The binder, a nanobody, covered a patch of a CAP domain-containing protein where strands, helices and loops meet. This surface offered aromatic side chains, glutamines and charged groups, along with exposed backbone available for hydrogen bonding.

Target sequence: MNEERADHGEGQLSFDTELRDVARDHSADMAERDYFAHDDPEGNDFSDRYADAGYRCSVNGYTGGENLAQTWYDRPVETDSGTVEHDTERELADGLVDQWMNSPGHRDNLLGSQWENEGIGVYVTDDGKVYATQNFC

Starting nanobody: QVQLVESGGGLVQAGGSLRLSCAASGSVISDSFAGWYRQAPGKQRELVAAIATGNIRYYADSVKGRFTLSRDNAKNTVYLQMNSLKPEDTAVYYCNVELSRNYWGQGTQVTVSS

Computed backbone of the complex, before any changes:
């Protein structure tokens, strides 16, 4: 991810394991309760999830940010750049960043100059479907 | 509320083609997960093809090279082009969109005669 930010003239983000854990829990919840949204079925968003985890975020007038995506692990997927298969965690993470960069709203979040920290959390179902969450602060 | 309207199913001879449509109303699906599932009698519903954020596309092994999923953002519609159809493709096909909850169409029958 920081390579993409550097290519666009943005500062580097620190990987935050607390944000990763928050993100992973949301990814797991989406998979377990069969939904795909920033708000969970009870109406809680990323800021509620930060608060529940005791994570305080106040950065450049923002309280955080979130990107979501779905893909597949150990299965071929077709991208605009060709067919790929994510067989390692590194390949999956790189593929998710590419996926967000190919979506204008998600790309704007990923490239935001306001952020200092990020975490990516994934949940892989038995079928190989991936739910992914990226949280920013 | 989100409604999904499926069309394009029917009876076709083996080797033929059909194009299924899933038109969404009540929410924009232009960058959302949208998929086609199918269920044959006595079998579990299975994912056939899906498109996700960033234009990632997945196809089940049984349909690779024969089916093509596409999305028309201007019409808020997802299509499944099914070529080289086989009797094994006979099923009810359901459109699925994953948003704040899963939305499903009511299903369209595809029957492929030998």
């Amino acid at each position: 991810m920081n390579e993409e930010r550097a290519d666009h003239g943005e500062g580097q983000l620190s990987f935050d394991t607390e944000l990763r854990d928050v993100a992973r829990d949301h990814s797991a919840d989406m998979a377990e309760r069969d939904y795909f949204a920033h708000d969970d079925p009870e109406g809680n968003d990323f800021s509620d999830r930060y608060a529940d985890a005791g994570y305080r975020c106040s950065v450049n007038g923002y309280t955080g940010g979130e990107n979501l995506a779905q893909t597949w692990y150990d299965r071929p997927v077709e991208t605009d750049s060709g067919t790929v298969e994510h067989d390692t965690e590194r390949e999956l993470a790189d593929g998710l960043v590419d996926q967000w960069m190919n979506s204008p709203g998600h790309r704007d979040n990923l490239l935001g100059s306001q952020w200092e920290n990020e975490g990516i959390g994934v949940y892989v179902t038995d079928d190989g479907k991936v739910y992914a969450t990226q949280n920013f602060c | 509320q989100v409604q999904l309207v499926e069309s394009g199913g029917g009876l076709v001879q083996a080797g033929g083609s059909l194009r299924l449509s899933c038109a969404a109303s009540g929410s924009v699906i232009s960058d959302s997960f949208a998929g086609w599932y199918r269920q044959a009698p006595g079998k579990q519903r299975e994912l056939v093809a899906a498109i996700a954020t960033g234009n990632i596309r997945y196809y089940a092994d049984s349909v690779k090279g024969r089916f093509t999923l596409s999305r028309d953002n201007a019409k808020n519609t997802v299509y499944l082009q099914m070529n080289s159809l086989k009797p094994e493709d006979t099923a009810v096909y359901y459109c699925n969109v994953e948003l704040s909850r899963n939305y499903w169409g009511q299903g369209t029958q595809v029957t492929v005669s030998s």

Residues were numbered sequentially along each chain, not by an antibody scheme. All structures and binding effects came from computation rather than measurement.

At the start, the binder's CDR2 lay across target Q70, W72 and Q99 and the stretch from R75 to D80. CDR1 also reached Q70 and W72, while CDR3 met the target loop from D34 to F36, as well as K129 and Y131.

## Mutant 1: A52L, T53S, R57M

For binding to the target, A52L with T53S and R57M was predicted to be highly detrimental. No reliable binding arrangement emerged. In CDR2, A52 had rested against target Q70, and the backbone of T53 had hydrogen-bonded to target Q99. Binder R57 had paired its backbone with target E78 and formed a salt bridge with D80. Methionine cannot make that salt bridge, and leucine may have crowded Q70, but the effects could not be separated.

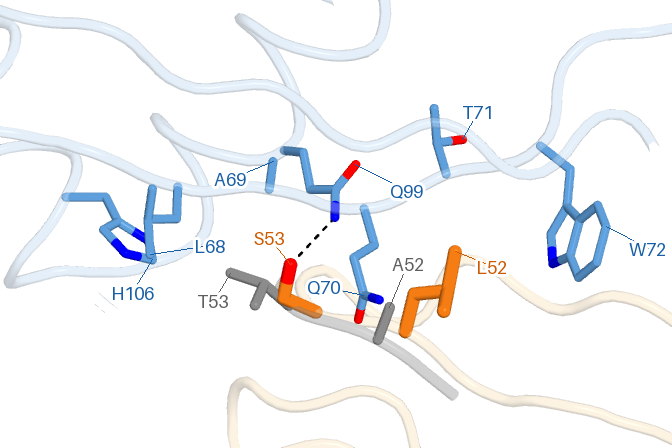
T53S and A52L near target Q70, W72 and Q99, with old side chains in gray, new ones in orange and target residues in blue. These views use one predicted model apiece and draw its polar contacts as dashes; the discussion ignores those that don't recur across predictions.

## Mutant 2: T53I, G54A

Introducing T53I and G54A into the binder raised its predicted affinity. I53 kept the backbone hydrogen bond to target Q99 and added side-chain contact with A69, Q99 and H106. A54 settled against target Q99 and N102, which glycine had only grazed. The added nonpolar surface probably outweighed the hydrogen bonds lost from binder D31 to target S103 and from binder N102 to target D34. Both edits were carried forward.

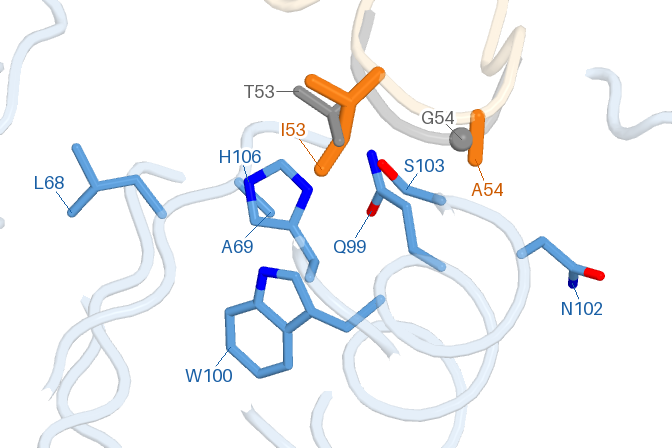
T53I and G54A beside target A69, Q99, N102 and H106.

## Mutant 3: F33Y, A52T, I56T

In the F33Y, A52T, I56T variant, the modelled bond with the target was much weaker than in the best design so far. The complex could not be placed with confidence. F33, in CDR1, had touched target Q70, W72 and K129, and A52 had touched Q70. I56 had nestled among target V77, T79 and Q99. Each edit added a hydroxyl, which is costly to bury without a partner and may have disturbed this close fit.

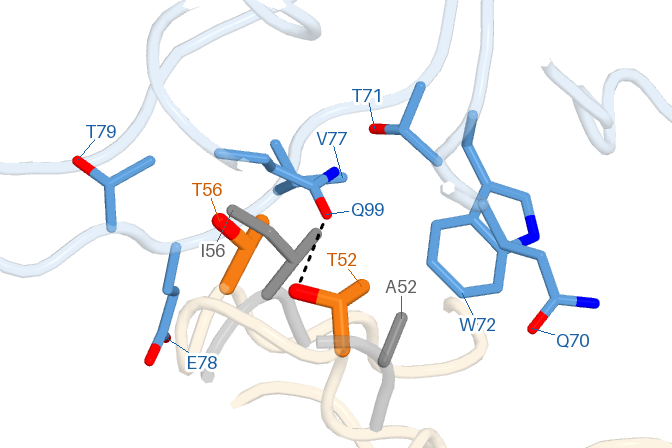
I56T and A52T with target Q70, W72, V77, T79 and Q99.

## Mutant 4: V28S, Y58L, L99A

The V28S, Y58L, L99A variant showed better predicted binding. Position 28 made no lasting contact in either form. L58 preserved the tyrosine's contacts with target W72 and R75, and A99, in CDR3, retained the backbone pairing with target F36. Binder I56 now also reached target W72, and binder E98 lay against target Y35 and Y131. The smaller side chains may have let their neighbours approach more closely. This became the best design so far.

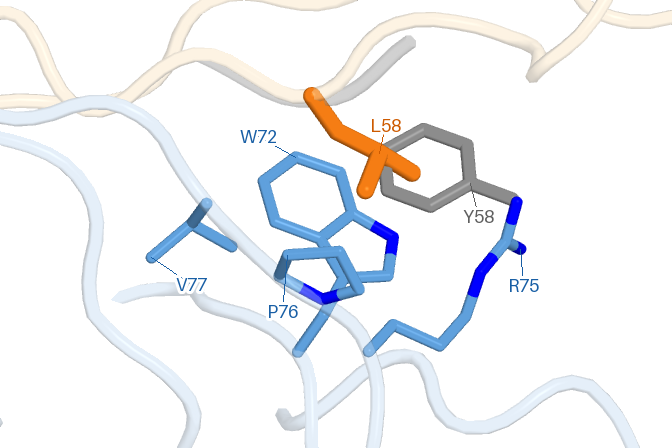
Y58L next to target W72, R75, P76 and V77.

## Mutant 5: A99F, R101W

For binding to the target, A99F with R101W was predicted to be severely detrimental. No dependable complex was obtained. Binder A99 had held target F36 through its backbone, while R101 had only brushed target D34 and Y35. Large rings may have been hard to accommodate in CDR3, and losing a positive charge near D34 may also have mattered.

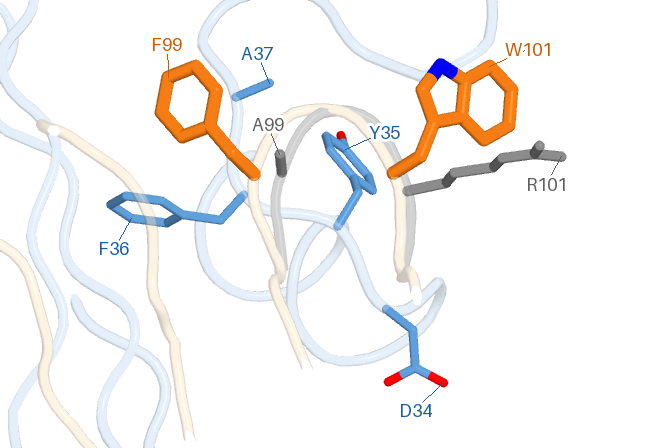
A99F and R101W, laid onto the earlier design's pose, near target D34, Y35 and F36.

## Mutant 6: I53Y, N55P, A99G

Introducing I53Y, N55P and A99G sharply lowered the predicted affinity. Y53 made hydrogen bonds to target W100 and the backbone of L68, but lost the backbone bond to Q99. P55 still touched target D80 without the asparagine's hydrogen bond, and G99 kept its pairing with target F36. Binder R57 lost its side-chain contact with target E78 and its bond to the T79 backbone. The tyrosine's new bonds apparently could not offset a disturbed CDR2.

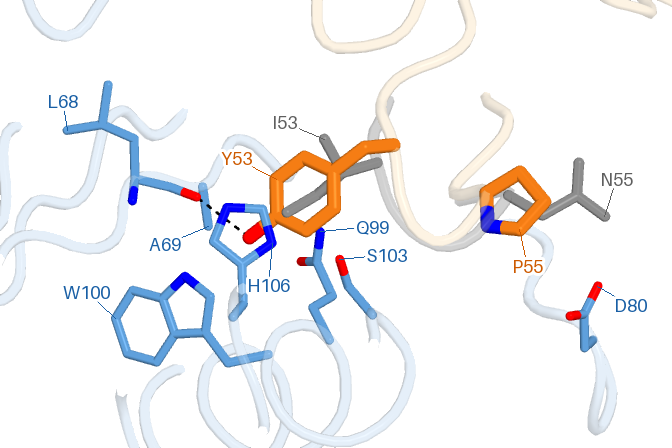
I53Y and N55P among target L68, D80, Q99, W100 and H106.

## Mutant 7: D31K, A52S, L58P

With D31K, A52S and L58P, the computed association was far weaker than in the best design so far. The binder found no convincing position. D31 had been marginal to the interface, whereas A52 had touched target Q70 and L58 had covered target W72 and R75. Proline restricts the backbone and lacks an amide hydrogen, so it may have distorted the strand next to binder R57.

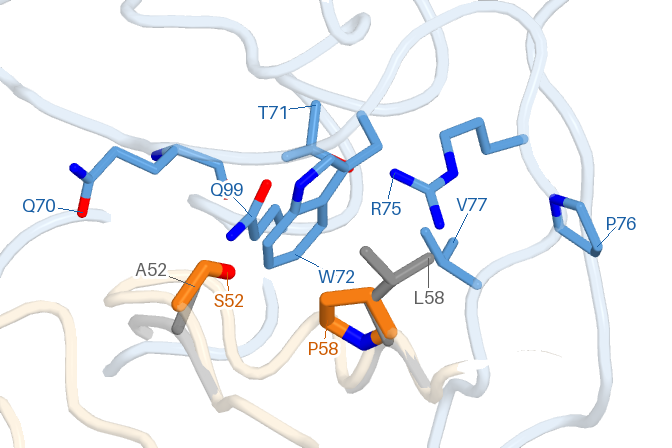
L58P and A52S, laid onto the earlier design's pose, beside target Q70, W72 and R75.

## Mutant 8: I53V, N55Y, S100D

The I53V, N55Y, S100D variant showed much poorer predicted binding. V53 touched target F36 instead of A69, Q99 and H106, and Y55 lost the hydrogen bond to target D80. Binder A54 also left target N102, suggesting that the tip of CDR2 had shifted. Position 100, in CDR3, remained peripheral.

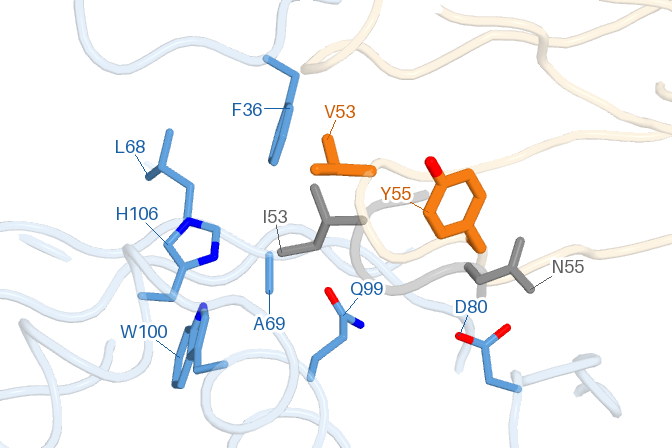
I53V and N55Y with target F36, A69, D80, Q99 and H106.

## Mutant 9: F33G, I53T

For binding to the target, F33G with I53T was predicted to be detrimental. Glycine gave up the ring's contacts with target Q70, W72 and K129. T53 hydrogen-bonded to target Q99 and the Q70 backbone but no longer reached H106, and binder A54 lost touch with target N102. Reduced nonpolar contact at both sites was a plausible cause.

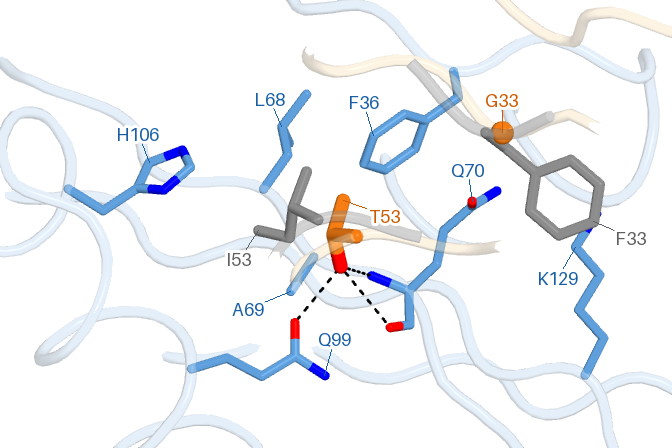
I53T and F33G near target F36, A69, Q70, Q99 and H106.

## Mutant 10: F33I, A99M

Introducing F33I and A99M left the predicted affinity about the same. I33 lay against target F36 and Q70, leaving W72 and K129, while M99 kept the backbone pairing with F36. Binder E98 lost its hydrogen bond to target Q70, and binder N102 rearranged its bonds to target D34. The aromatic ring at position 33 thus seemed dispensable. Neither edit was kept.

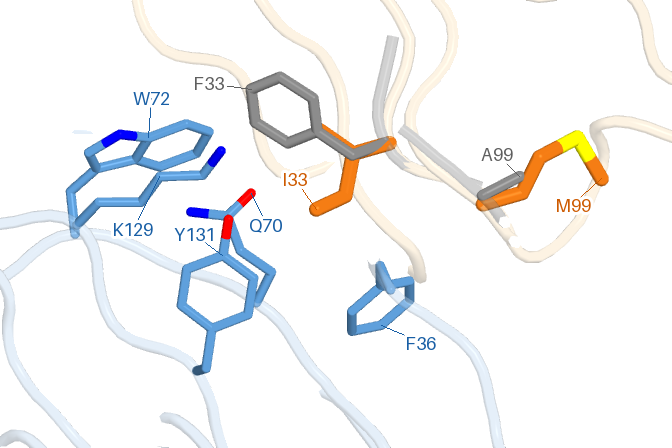
F33I and A99M beside target F36, Q70, W72 and K129.

## Mutant 11: F33N, A99M

In the F33N, A99M variant, the modelled bond was about as strong as in the best design so far. N33 hydrogen-bonded to target Q70, and binder A52 moved from Q70 to W72. M99 again paired with target F36, while binder E98 lost a hydrogen bond to target Y131. This mutant differed from the previous one only at position 33, so polar and nonpolar side chains served similarly there. It was not carried forward.

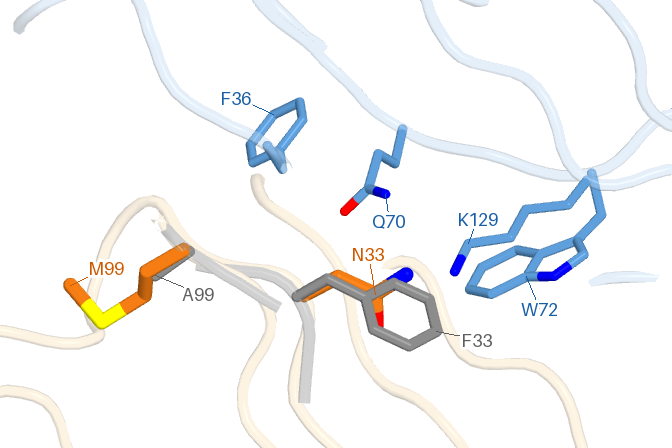
F33N and A99M with target F36, Q70, W72 and K129.

## Mutant 12: R57H, L58E

The R57H, L58E variant showed drastically poorer predicted binding. No trustworthy binding mode was found. Histidine is shorter than arginine and mostly uncharged, making it an unlikely substitute in the salt bridge with target D80. Glutamate put a charge where leucine had covered target W72, close to an already acidic loop. Either change could have been responsible.

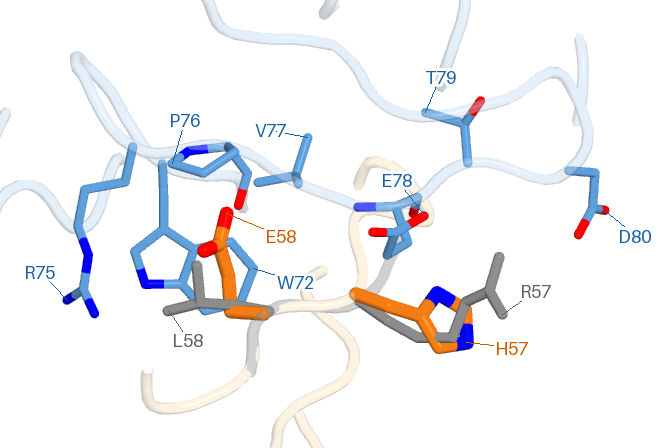
L58E and R57H, laid onto the earlier design's pose, along target W72, R75, E78 and D80.

## Mutant 13: F33T, A50N

For binding to the target, F33T with A50N was predicted to be beneficial. T33 exchanged the ring's contacts for a hydrogen bond to target Q70. N50, in CDR2, stayed against target W72, which binder A52 now touched in place of Q70. Binder N102 also regained its hydrogen bond to target D34. Similar changes had accompanied F33N without a gain, so the contacts did not fully explain the improvement. Both edits joined the best design so far.

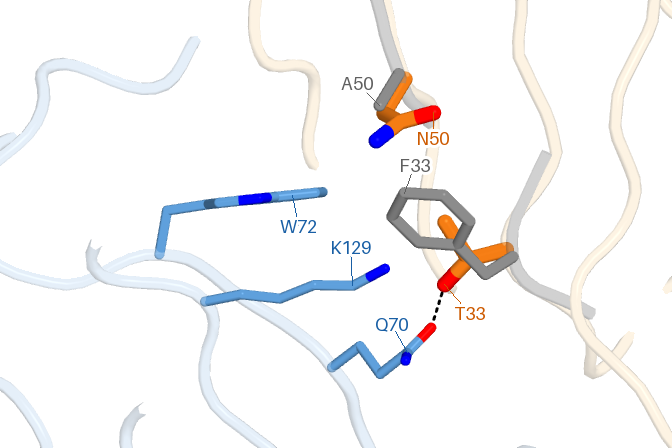
F33T and A50N facing target Q70, W72 and K129.

## Mutant 14: I53L, N55L

Introducing I53L and N55L lowered the predicted affinity. L53 kept the backbone bond to target Q99 and touched S103 and H106, but its differently branched side chain no longer fitted against A69 and Q99. L55 could not hydrogen-bond to target D80, and binder R57 lost its links to D80 and the T79 backbone. Loosening this polar network probably contributed.

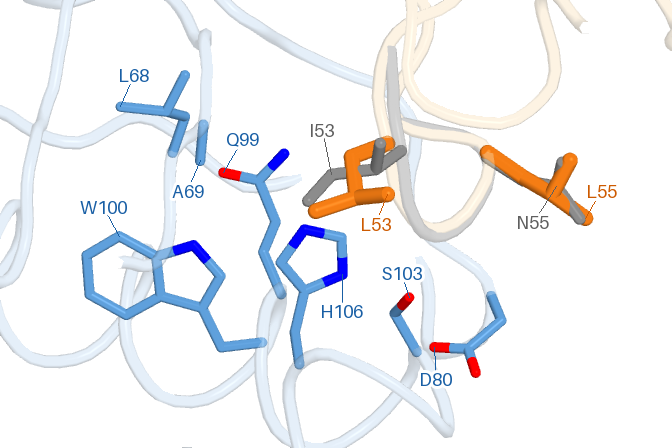
I53L and N55L near target A69, D80, Q99, S103 and H106.

## Mutant 15: T33S, Y59M, S100A

With T33S, Y59M and S100A, the computed association was much weaker than in the best design so far. S33 still hydrogen-bonded to target Q70, and position 100 stayed peripheral, but M59 largely lost the tyrosine's contact with target E78. Binder N50, A52 and I56 all left target W72. A new contact from binder L47 to W72 and a salt bridge from R57 to target E78 apparently did not compensate.

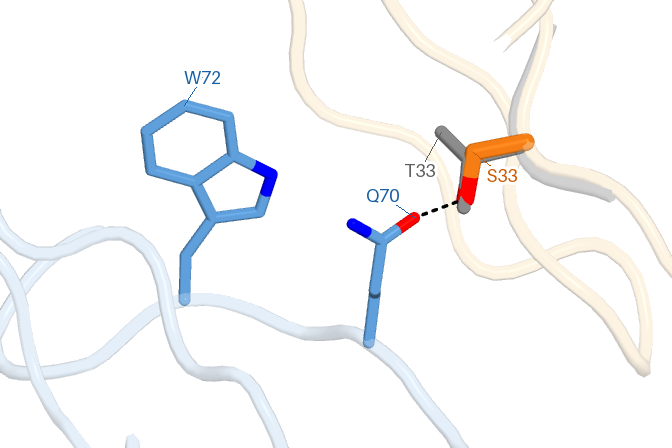
T33S beside target Q70 and W72.

## What the target favored

The best design overall was mutant 13, which combined V28S, F33T, A50N, T53I, G54A, Y58L and L99A. Its interface was modelled with confidence, and its predicted binding was far better than that of the starting nanobody.

Final nanobody: QVQLVESGGGLVQAGGSLRLSCAASGSSISDSTAGWYRQAPGKQRELVANIAIANIRLYADSVKGRFTLSRDNAKNTVYLQMNSLKPEDTAVYYCNVEASRNYWGQGTQVTVSS

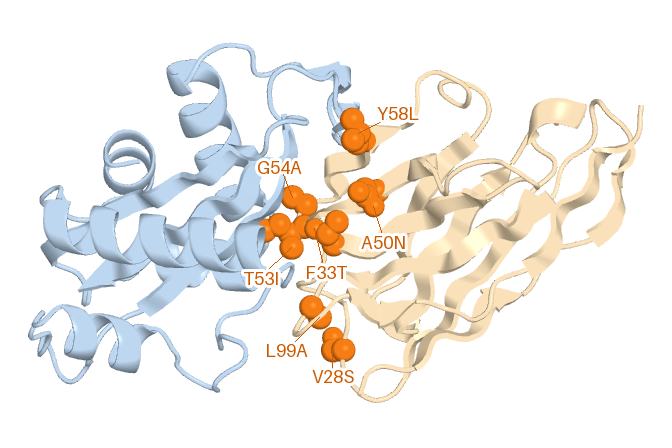
The whole final complex, with the target in pale blue, the binder in pale orange and side chains that differ from the start as orange spheres.

The predictions favored an interface carried mainly by CDR2. Isoleucine at 53 and alanine at 54 fitted around target Q99, while N50, A52, I56 and L58 surrounded target W72. The acidic target loop suited a hydrogen-bond donor at 55 and arginine at 57, both engaging D80, with binder Y59 and framework K64 meeting E78.

In CDR1, position 33 accepted varied chemistry, and the best design used a small hydrogen-bonding side chain against target Q70. In CDR3, E98 formed a salt bridge with target K129 and N102 bonded to target D34. Position 99 held target F36 through its backbone, so alanine sufficed.

The predictions argued against replacing binder A52, I53, N55 or R57, placing proline or a negative charge at 58, adding large rings to CDR3, or uncovering target W72. Because every mutant combined several edits, these preferences were inferences from groups of changes.